The target is profilin from Takifugu.

Target sequence: MSWDGYITNLTSKDADGSQVIEHAAIWGREPLSVWATSEGFNIKEEELRQLLGDRQELFVKGVRVAGEKCVLIKDELDLEGSDIMNLRTQKNSEGNLFFLSIGKTTKTFVIVKGSATAQGGQVADKLFKTVQYLKTVKF

Starting nanobody, numbered sequentially along the chain: QVQLVESGGGLVQAGGSLRLSCAASGSIISDYPPGWYRQAPGKQRELVAAIVNDDTIKYADSVKGRFTLSRDNAKNTVYLQMNSLKPEDTAVYYCNVFNNNPYWGQGTQVTVSS

This is the structural model for those sequences.
Amino acid sequence: MSWDGYITNLTSKDADGSQVIEHAAIWGREPLSVWATSEGFNIKEEELRQLLGDRQELFVKGVRVAGEKCVLIKDELDLEGSDIMNLRTQKNSEGNLFFLSIGKTTKTFVIVKGSATAQGGQVADKLFKTVQYLKTVKF
Amino acid sequence: QVQLVESGGGLVQAGGSLRLSCAASGSIISDYPPGWYRQAPGKQRELVAAIVNDDTIKYADSVKGRFTLSRDNAKNTVYLQMNSLKPEDTAVYYCNVFNNNPYWGQGTQVTVSS
């Protein structure tokens, strides 16, 4: 399974036909670079560096992810056993919010954006499974 | 429903070799990342070797250079060739694949005598 295969796995429909994750990306940590991403989910390196930077600034100013303004909901990215940061987009002109999560593994960051109907806990839980697997295989 | 069957374990003298096999139902081995794990008595289960993607196989530092993971997609089977075995390699060896519901086989015992 290629790195694109991990993207496909993350964005696939569950057994009940629902899609929890609409977009996903995998970035290498050193050097910071994209390894795979779903179509149209264009995260800039500067956006990711801001996500990884000063958390106080994120709470105050927010941050953009793939061009979308987000607010930080909960930061456990550096907490062993969690390794996940949760975010939410600003409400768009149609009144929709989207939940995002970023996970840290040994060699990667995995970033996901939920579908319009997905709740933040669902998005984070699905990401968590991939994060824990990659940590188990030392990636 | 996924079934994984490990085989090839046994008793071997230090310096010897064994080849473990993991046979799976369906196309599991080509569709999901396969790997080998081991658990010695009183210790936690640890990674031995895994195919992370088509281009990368990850080995535990303790087995690197001695163990080789390979697969035969036509037989839906993964192999672990274990060379230069040491008493420290004594453990139950498990085959597993990653998916949303991880599967563990019964394991196969490997015992390396000094």

All structures and binding effects described here are computed predictions, not experimental measurements.

## Variant 1: F98→R

Relative to the starting design, F98→R is predicted to make the nanobody a poorer binder of profilin. The binder's F98, in CDR3, rests against K129, T130 and Y133 on the target's C-terminal helix. With arginine, no reliable binding arrangement emerges, so there are no new contacts to read. Losing the ring and placing a positive charge near the target's K129 could both contribute.

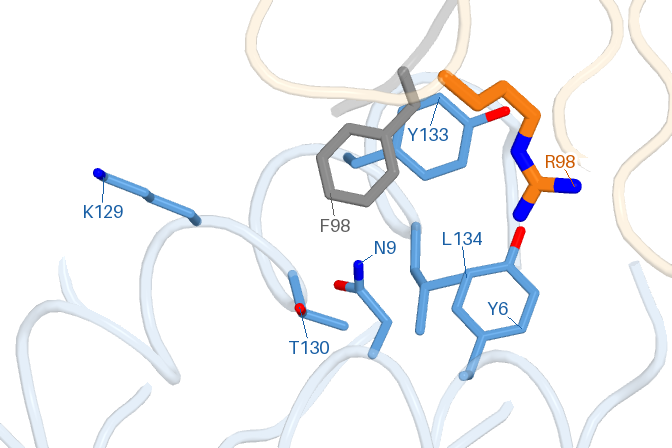
F98→R laid onto the earlier design's pose, with the old side chain in gray, the new one in orange, and target residues including K129, T130 and Y133 in blue. The close-ups each come from a single predicted structure, whose polar contacts are dashed; the discussion ignores those that don't recur across predictions.

## Variant 2: A50→W

A50→W is expected to bind worse than the starting design. The binder's A50, in CDR2, only grazes the target's V137, and with tryptophan the placement of the nanobody becomes uncertain. A light contact need not mean spare room: the large indole may simply not fit.

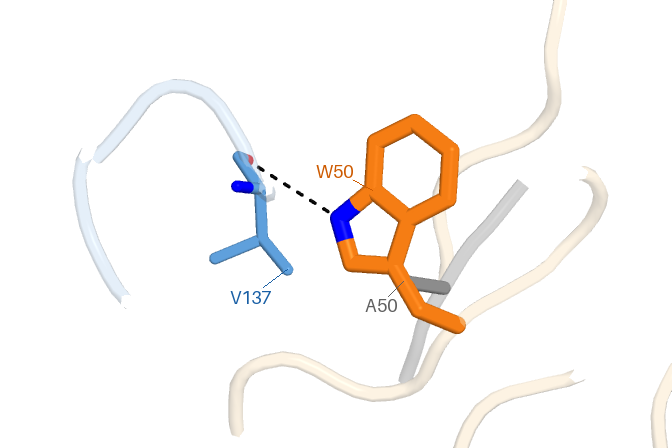
A50→W beside the target's V137.

## Variant 3: N53→W

N53→W weakens predicted binding to the target. The binder's N53, in CDR2, makes faint contact with M1 and W3 at the target's N-terminus. Tryptophan yields no dependable complex, perhaps because it crowds this end of the target chain.

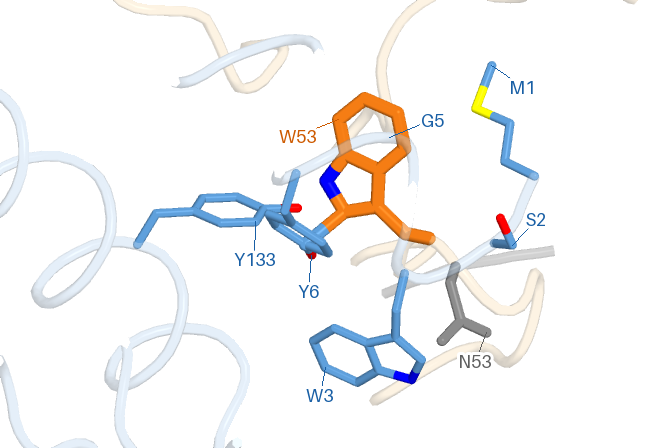
N53→W with nearby target residues, including M1, S2, W3 and Y6.

## Variant 4: F98→D

If F98→D is made, the nanobody is predicted to bind worse. Aspartate might in principle pair with the target's K129, but the phenylalanine's packing against K129, T130 and Y133 gives way to a complex too uncertain to interpret. Since both charges fare badly here, the lost nonpolar ring is a likelier explanation than the sign of the charge.

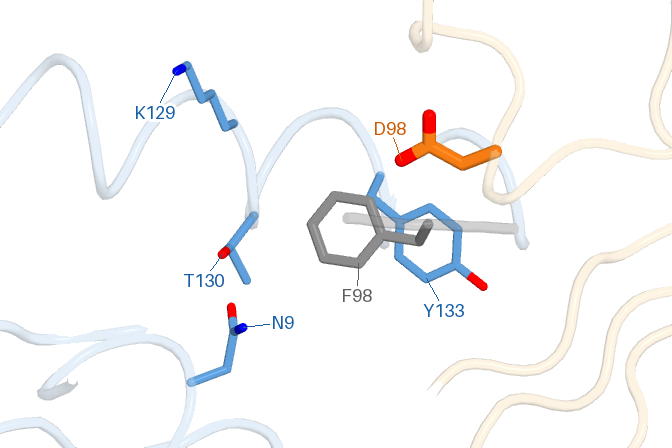
F98→D laid onto the earlier design's pose, near the target's N9, K129, T130 and Y133.

## Variant 5: A50→L

Compared with the starting design, A50→L gives a poorer binder in the predictions. Leucine could in principle extend alanine's light touch on the target's V137 into a fuller hydrophobic contact, yet the nanobody finds no well-defined position. Together with the tryptophan result, this suggests that position 50 has little room.

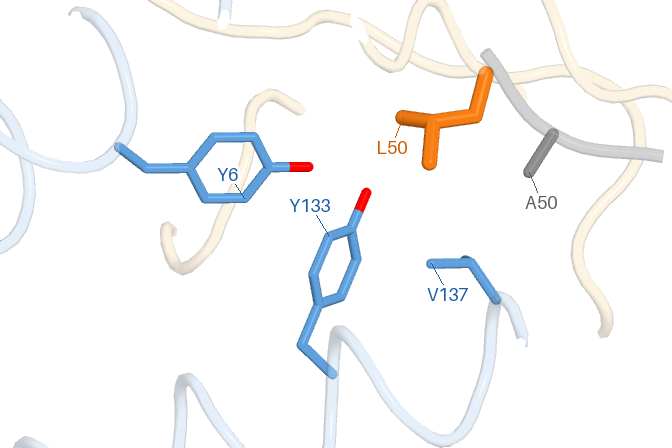
A50→L with the target's Y6, Y133 and V137.

## Variant 6: F98→V

F98→V probably binds worse than the starting design, according to the modelling. Valine keeps the position nonpolar, but again no trustworthy complex results. Hydrophobicity alone seems insufficient: covering the target's K129, T130 and Y133 may take the reach and flat face of a ring. The starting design remains the best so far.

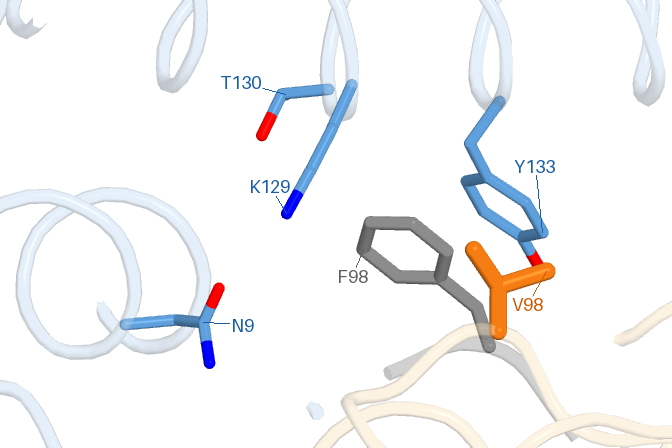
F98→V laid onto the earlier design's pose, near the target's N9, K129, T130 and Y133.

## Variant 7: K58→N

K58→N greatly strengthens predicted binding. The binder's K58, in CDR2, lies against the target's F139 but brings its positive charge close to the target's K107. Asparagine gives up that packing, removes the like-charge pairing and hydrogen-bonds to the backbone of the target's V137.

Hydrogen bonds also appear elsewhere, from the backbone of the binder's Y59 to the target's K138, from N100 to the backbone of the target's N9, and from N101 to the target's K129. Relieving the repulsion and anchoring the end of the helix plausibly let the whole nanobody settle more closely. This mutation is carried forward.

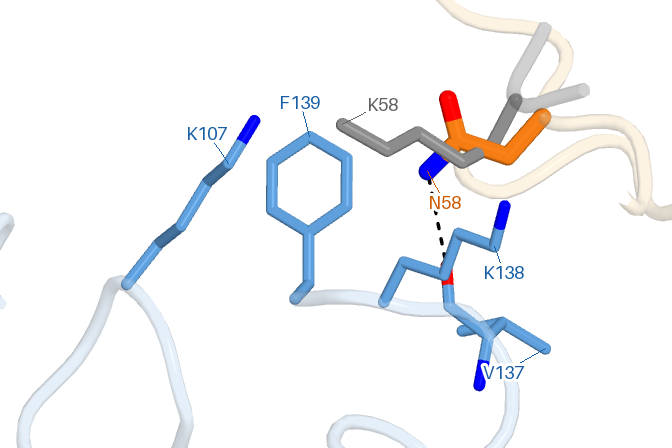
K58→N with the target's K107, V137, K138 and F139.

## Variant 8: D54→W

If D54→W is added to the best design so far, binding is expected to be much worse. The binder's D54, in CDR2, holds the target's M1 through packing, a backbone-to-backbone hydrogen bond and a side-chain hydrogen bond to the M1 backbone. Tryptophan keeps the bond between backbones but loses the other contacts, leaning on the target's S2 instead. The binder's Y59 also loses its bond to the target's K138. The exposed backbone at the N-terminus appears better served by a small hydrogen-bond acceptor than by bulk.

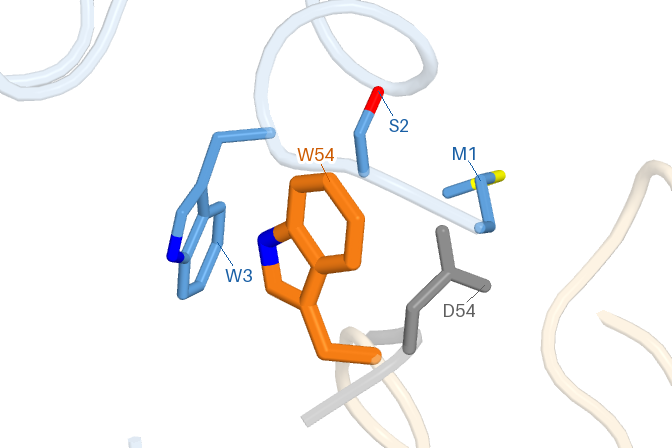
D54→W with the target's M1, S2 and W3.

## Variant 9: Y32→F

Relative to the best design so far, Y32→F leaves the nanobody a roughly equivalent binder in the predictions. Either ring at this CDR1 position packs against the target's N9, so the tyrosine hydroxyl seems to add little. The mutation is not kept.

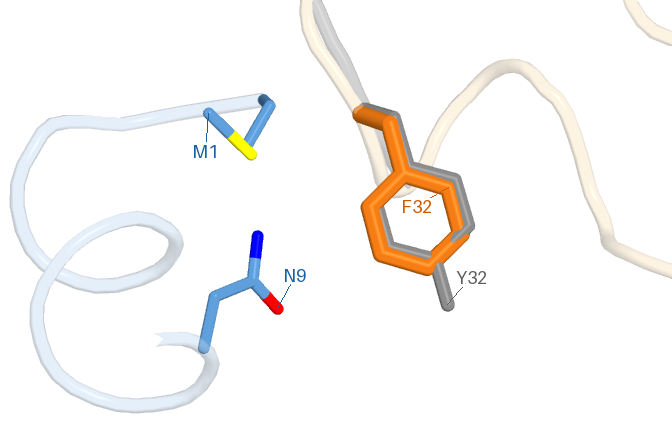
Y32→F with the target's M1 and N9.

## Variant 10: P102→D

P102→D is predicted to bind much worse than the best design so far. Neither proline nor aspartate at this CDR3 position makes lasting contact with the target. However, the neighbouring N101 loses its hydrogen bond and packing with the target's K129, while the binder's F98 picks up contact with the target's Y6. The effect looks indirect: proline restricts the backbone and may hold CDR3 in a shape that presents N101 to the helix.

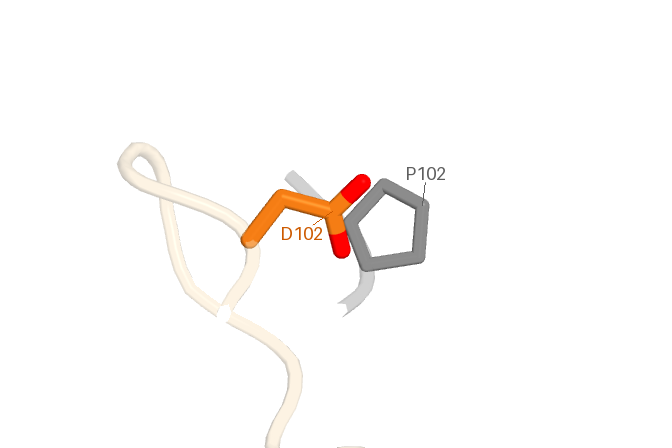
P102→D, with no target residue close enough to be drawn.

## Variant 11: S30→T

S30→T leaves predicted binding essentially unchanged. Serine and threonine at this CDR1 position both just brush the target's M1. The binder's Y32 no longer packs against the target's N9, at no evident cost. The extra methyl group seems tolerated without helping, and serine stays.

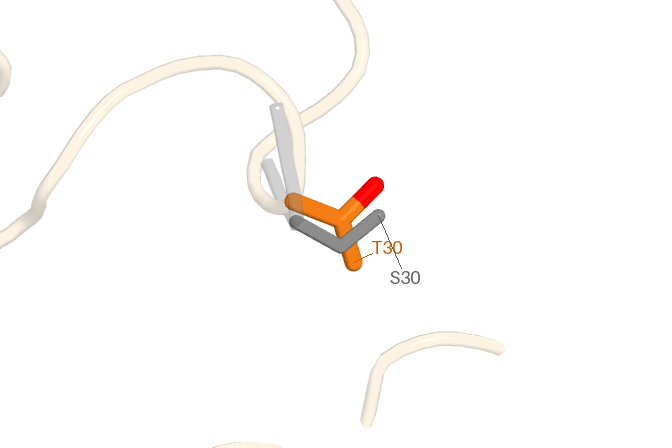
S30→T, with no target residue close enough to be drawn.

## Variant 12: N58→Q

If N58→Q is made, the nanobody is expected to bind worse than the best design so far. Glutamine offers the same amide on a side chain one carbon longer. It rests against the target's K138 and no longer hydrogen-bonds to the V137 backbone, and the bond from the binder's Y59 to K138 disappears too. Being neutral and polar is apparently not enough, since the amide must also sit at the right distance.

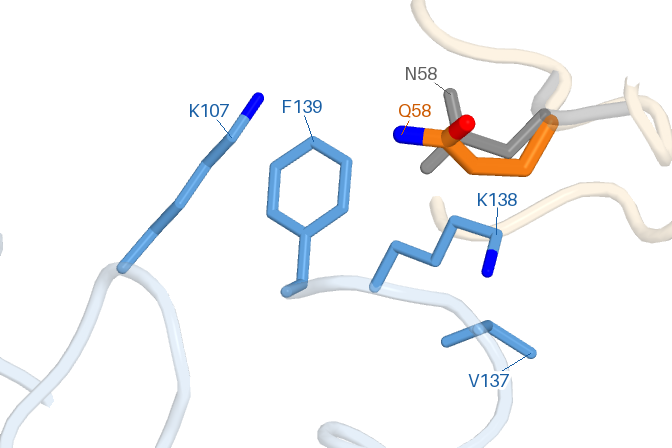
N58→Q with the target's K107, V137, K138 and F139.

## Variant 13: Y59→W

Relative to the best design so far, Y59→W makes the nanobody a poorer predicted binder. This CDR2 residue hydrogen-bonds to the target's K138 through its own backbone, and tryptophan keeps that bond. The contacts do not explain the decline.

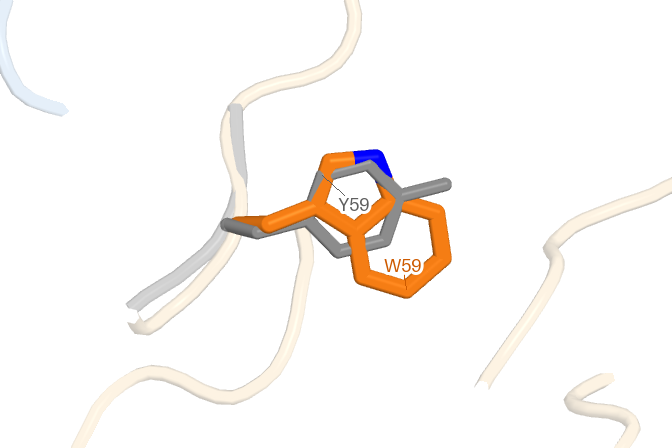
Y59→W, with no target residue close enough to be drawn.

## Variant 14: P33→A

P33→A is modelled to bind better than the best design so far. The binder's P33, in CDR1, packs against the target's M1, Y6 and Y133, whereas alanine keeps only the Y133 contact.

The surrounding interface shifts as well. The binder's N99 now packs against and hydrogen-bonds to the target's N9, and framework residue L47 reaches the target's K138. Packing is lost between the binder's Y32, N100 and N101 and the target's N9, K126 and K129, respectively. A smaller, less constrained residue may let the loops seat more favorably, though the gain cannot be assigned to any single contact. P33→A is carried forward alongside K58→N.

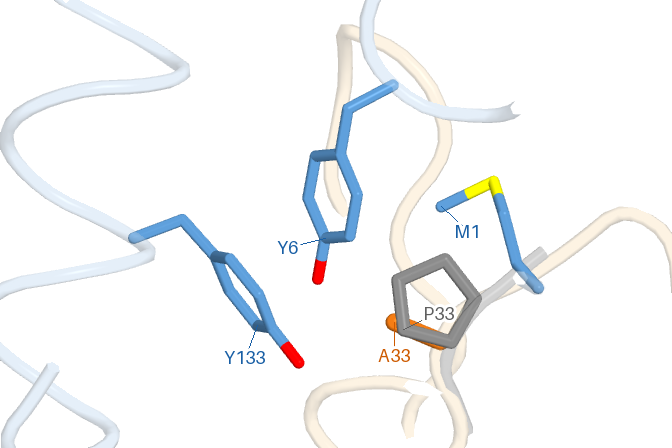
P33→A with the target's M1, Y6 and Y133.

## Variant 15: N58→L

N58→L sharply weakens predicted binding. Leucine is close to asparagine in size and packs against the target's V137 and K138, but its side chain cannot hydrogen-bond to the V137 backbone. The binder's L47 also loses its packing on K138, and A50 its packing on V137. Lysine, glutamine and leucine all lack asparagine's bond and all fare worse, which points to that bond as the main value of this position.

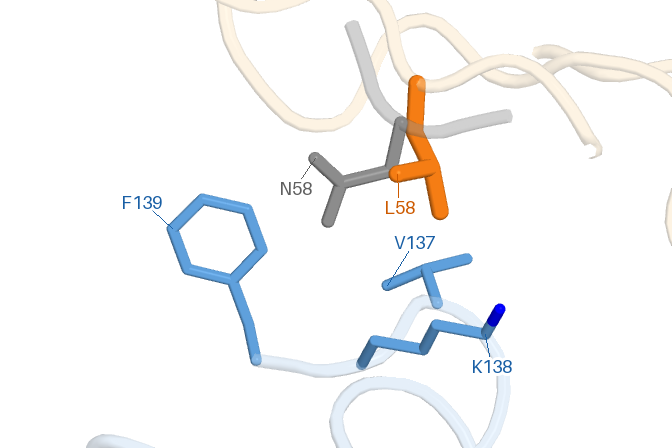
N58→L with the target's V137, K138 and F139.

## Variant 16: Y32→I

If Y32→I is made, binding is predicted to be worse. In the best design so far, Y32 only skims the target's M1, and isoleucine does the same. Elsewhere, the binder's L47 loses its packing on the target's K138, and N99 its packing on the target's N9. Since phenylalanine was tolerated in the earlier design, an aromatic ring here may help support the binding loops.

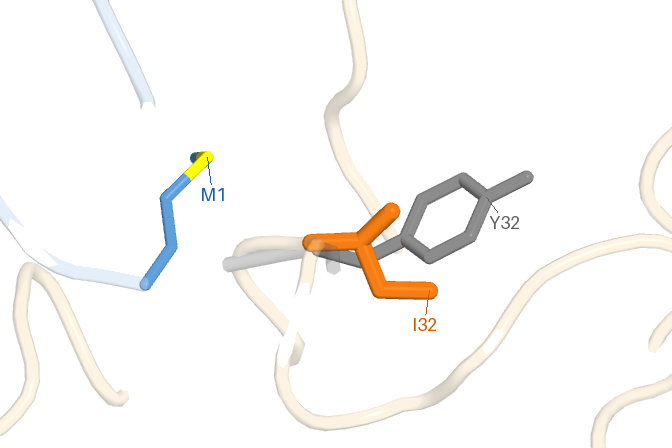
Y32→I beside the target's M1.

## Variant 17: V52→I

Relative to the best design so far, V52→I gives a binder of about equal predicted strength. Both residues at this CDR2 position pack against the target's W3, V137 and F139 and hydrogen-bond through their backbone to its Y6. The binder's L47 loses contact with the target's K138. The hydrophobic patch seems to accept the extra carbon without rewarding it, and valine stays.

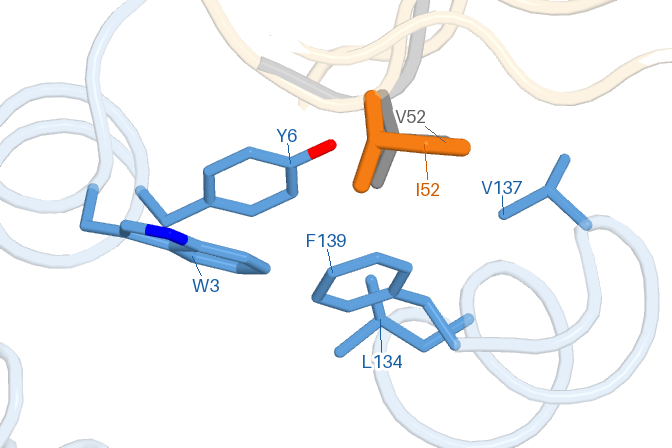
V52→I with the target's W3, Y6, L134, V137 and F139.

## The final design

The best design overall carries K58→N and P33→A. It is predicted to bind far better than the starting nanobody, and its interface is modelled with confidence.

Final sequence: QVQLVESGGGLVQAGGSLRLSCAASGSIISDYAPGWYRQAPGKQRELVAAIVNDDTINYADSVKGRFTLSRDNAKNTVYLQMNSLKPEDTAVYYCNVFNNNPYWGQGTQVTVSS

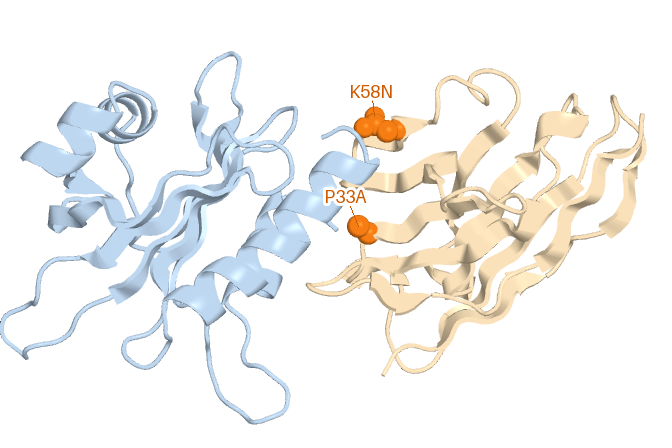
The whole final complex, with the target in pale blue, the binder in pale orange and the side chains that differ from the start as orange spheres.

## What this target wants from a binder

The predictions favor a binder that spans profilin's N-terminal segment and C-terminal helix, combining nonpolar packing with short polar side chains that reach exposed backbone.

On the helix, they favor an aromatic ring at binder position 98 against the target's K129, T130 and Y133, with small alanines at 33 and 50 against Y133 and V137. At the helix's end, asparagine at 58 bonds to the V137 backbone without placing a positive charge near K107. Valine or isoleucine at 52 covers the patch formed by the target's W3, V137 and F139. The binder's Y37, L47 and T56 add packing around this region, though they were not varied.

At the target's N-terminus, the predictions favor aspartate at binder position 54, bonded to the backbone of M1 and S2. In CDR3, the binder's N99 and N100 hydrogen-bond to the target's N9 and N101 to its K129, probably supported by proline at 102.

The changes to avoid, on these predictions, are larger side chains at 50; tryptophan at 53, 54 or 59; charged or small residues at 98; longer, positive or nonpolar side chains at 58; loss of the ring at 32; and aspartate in place of the proline at 102.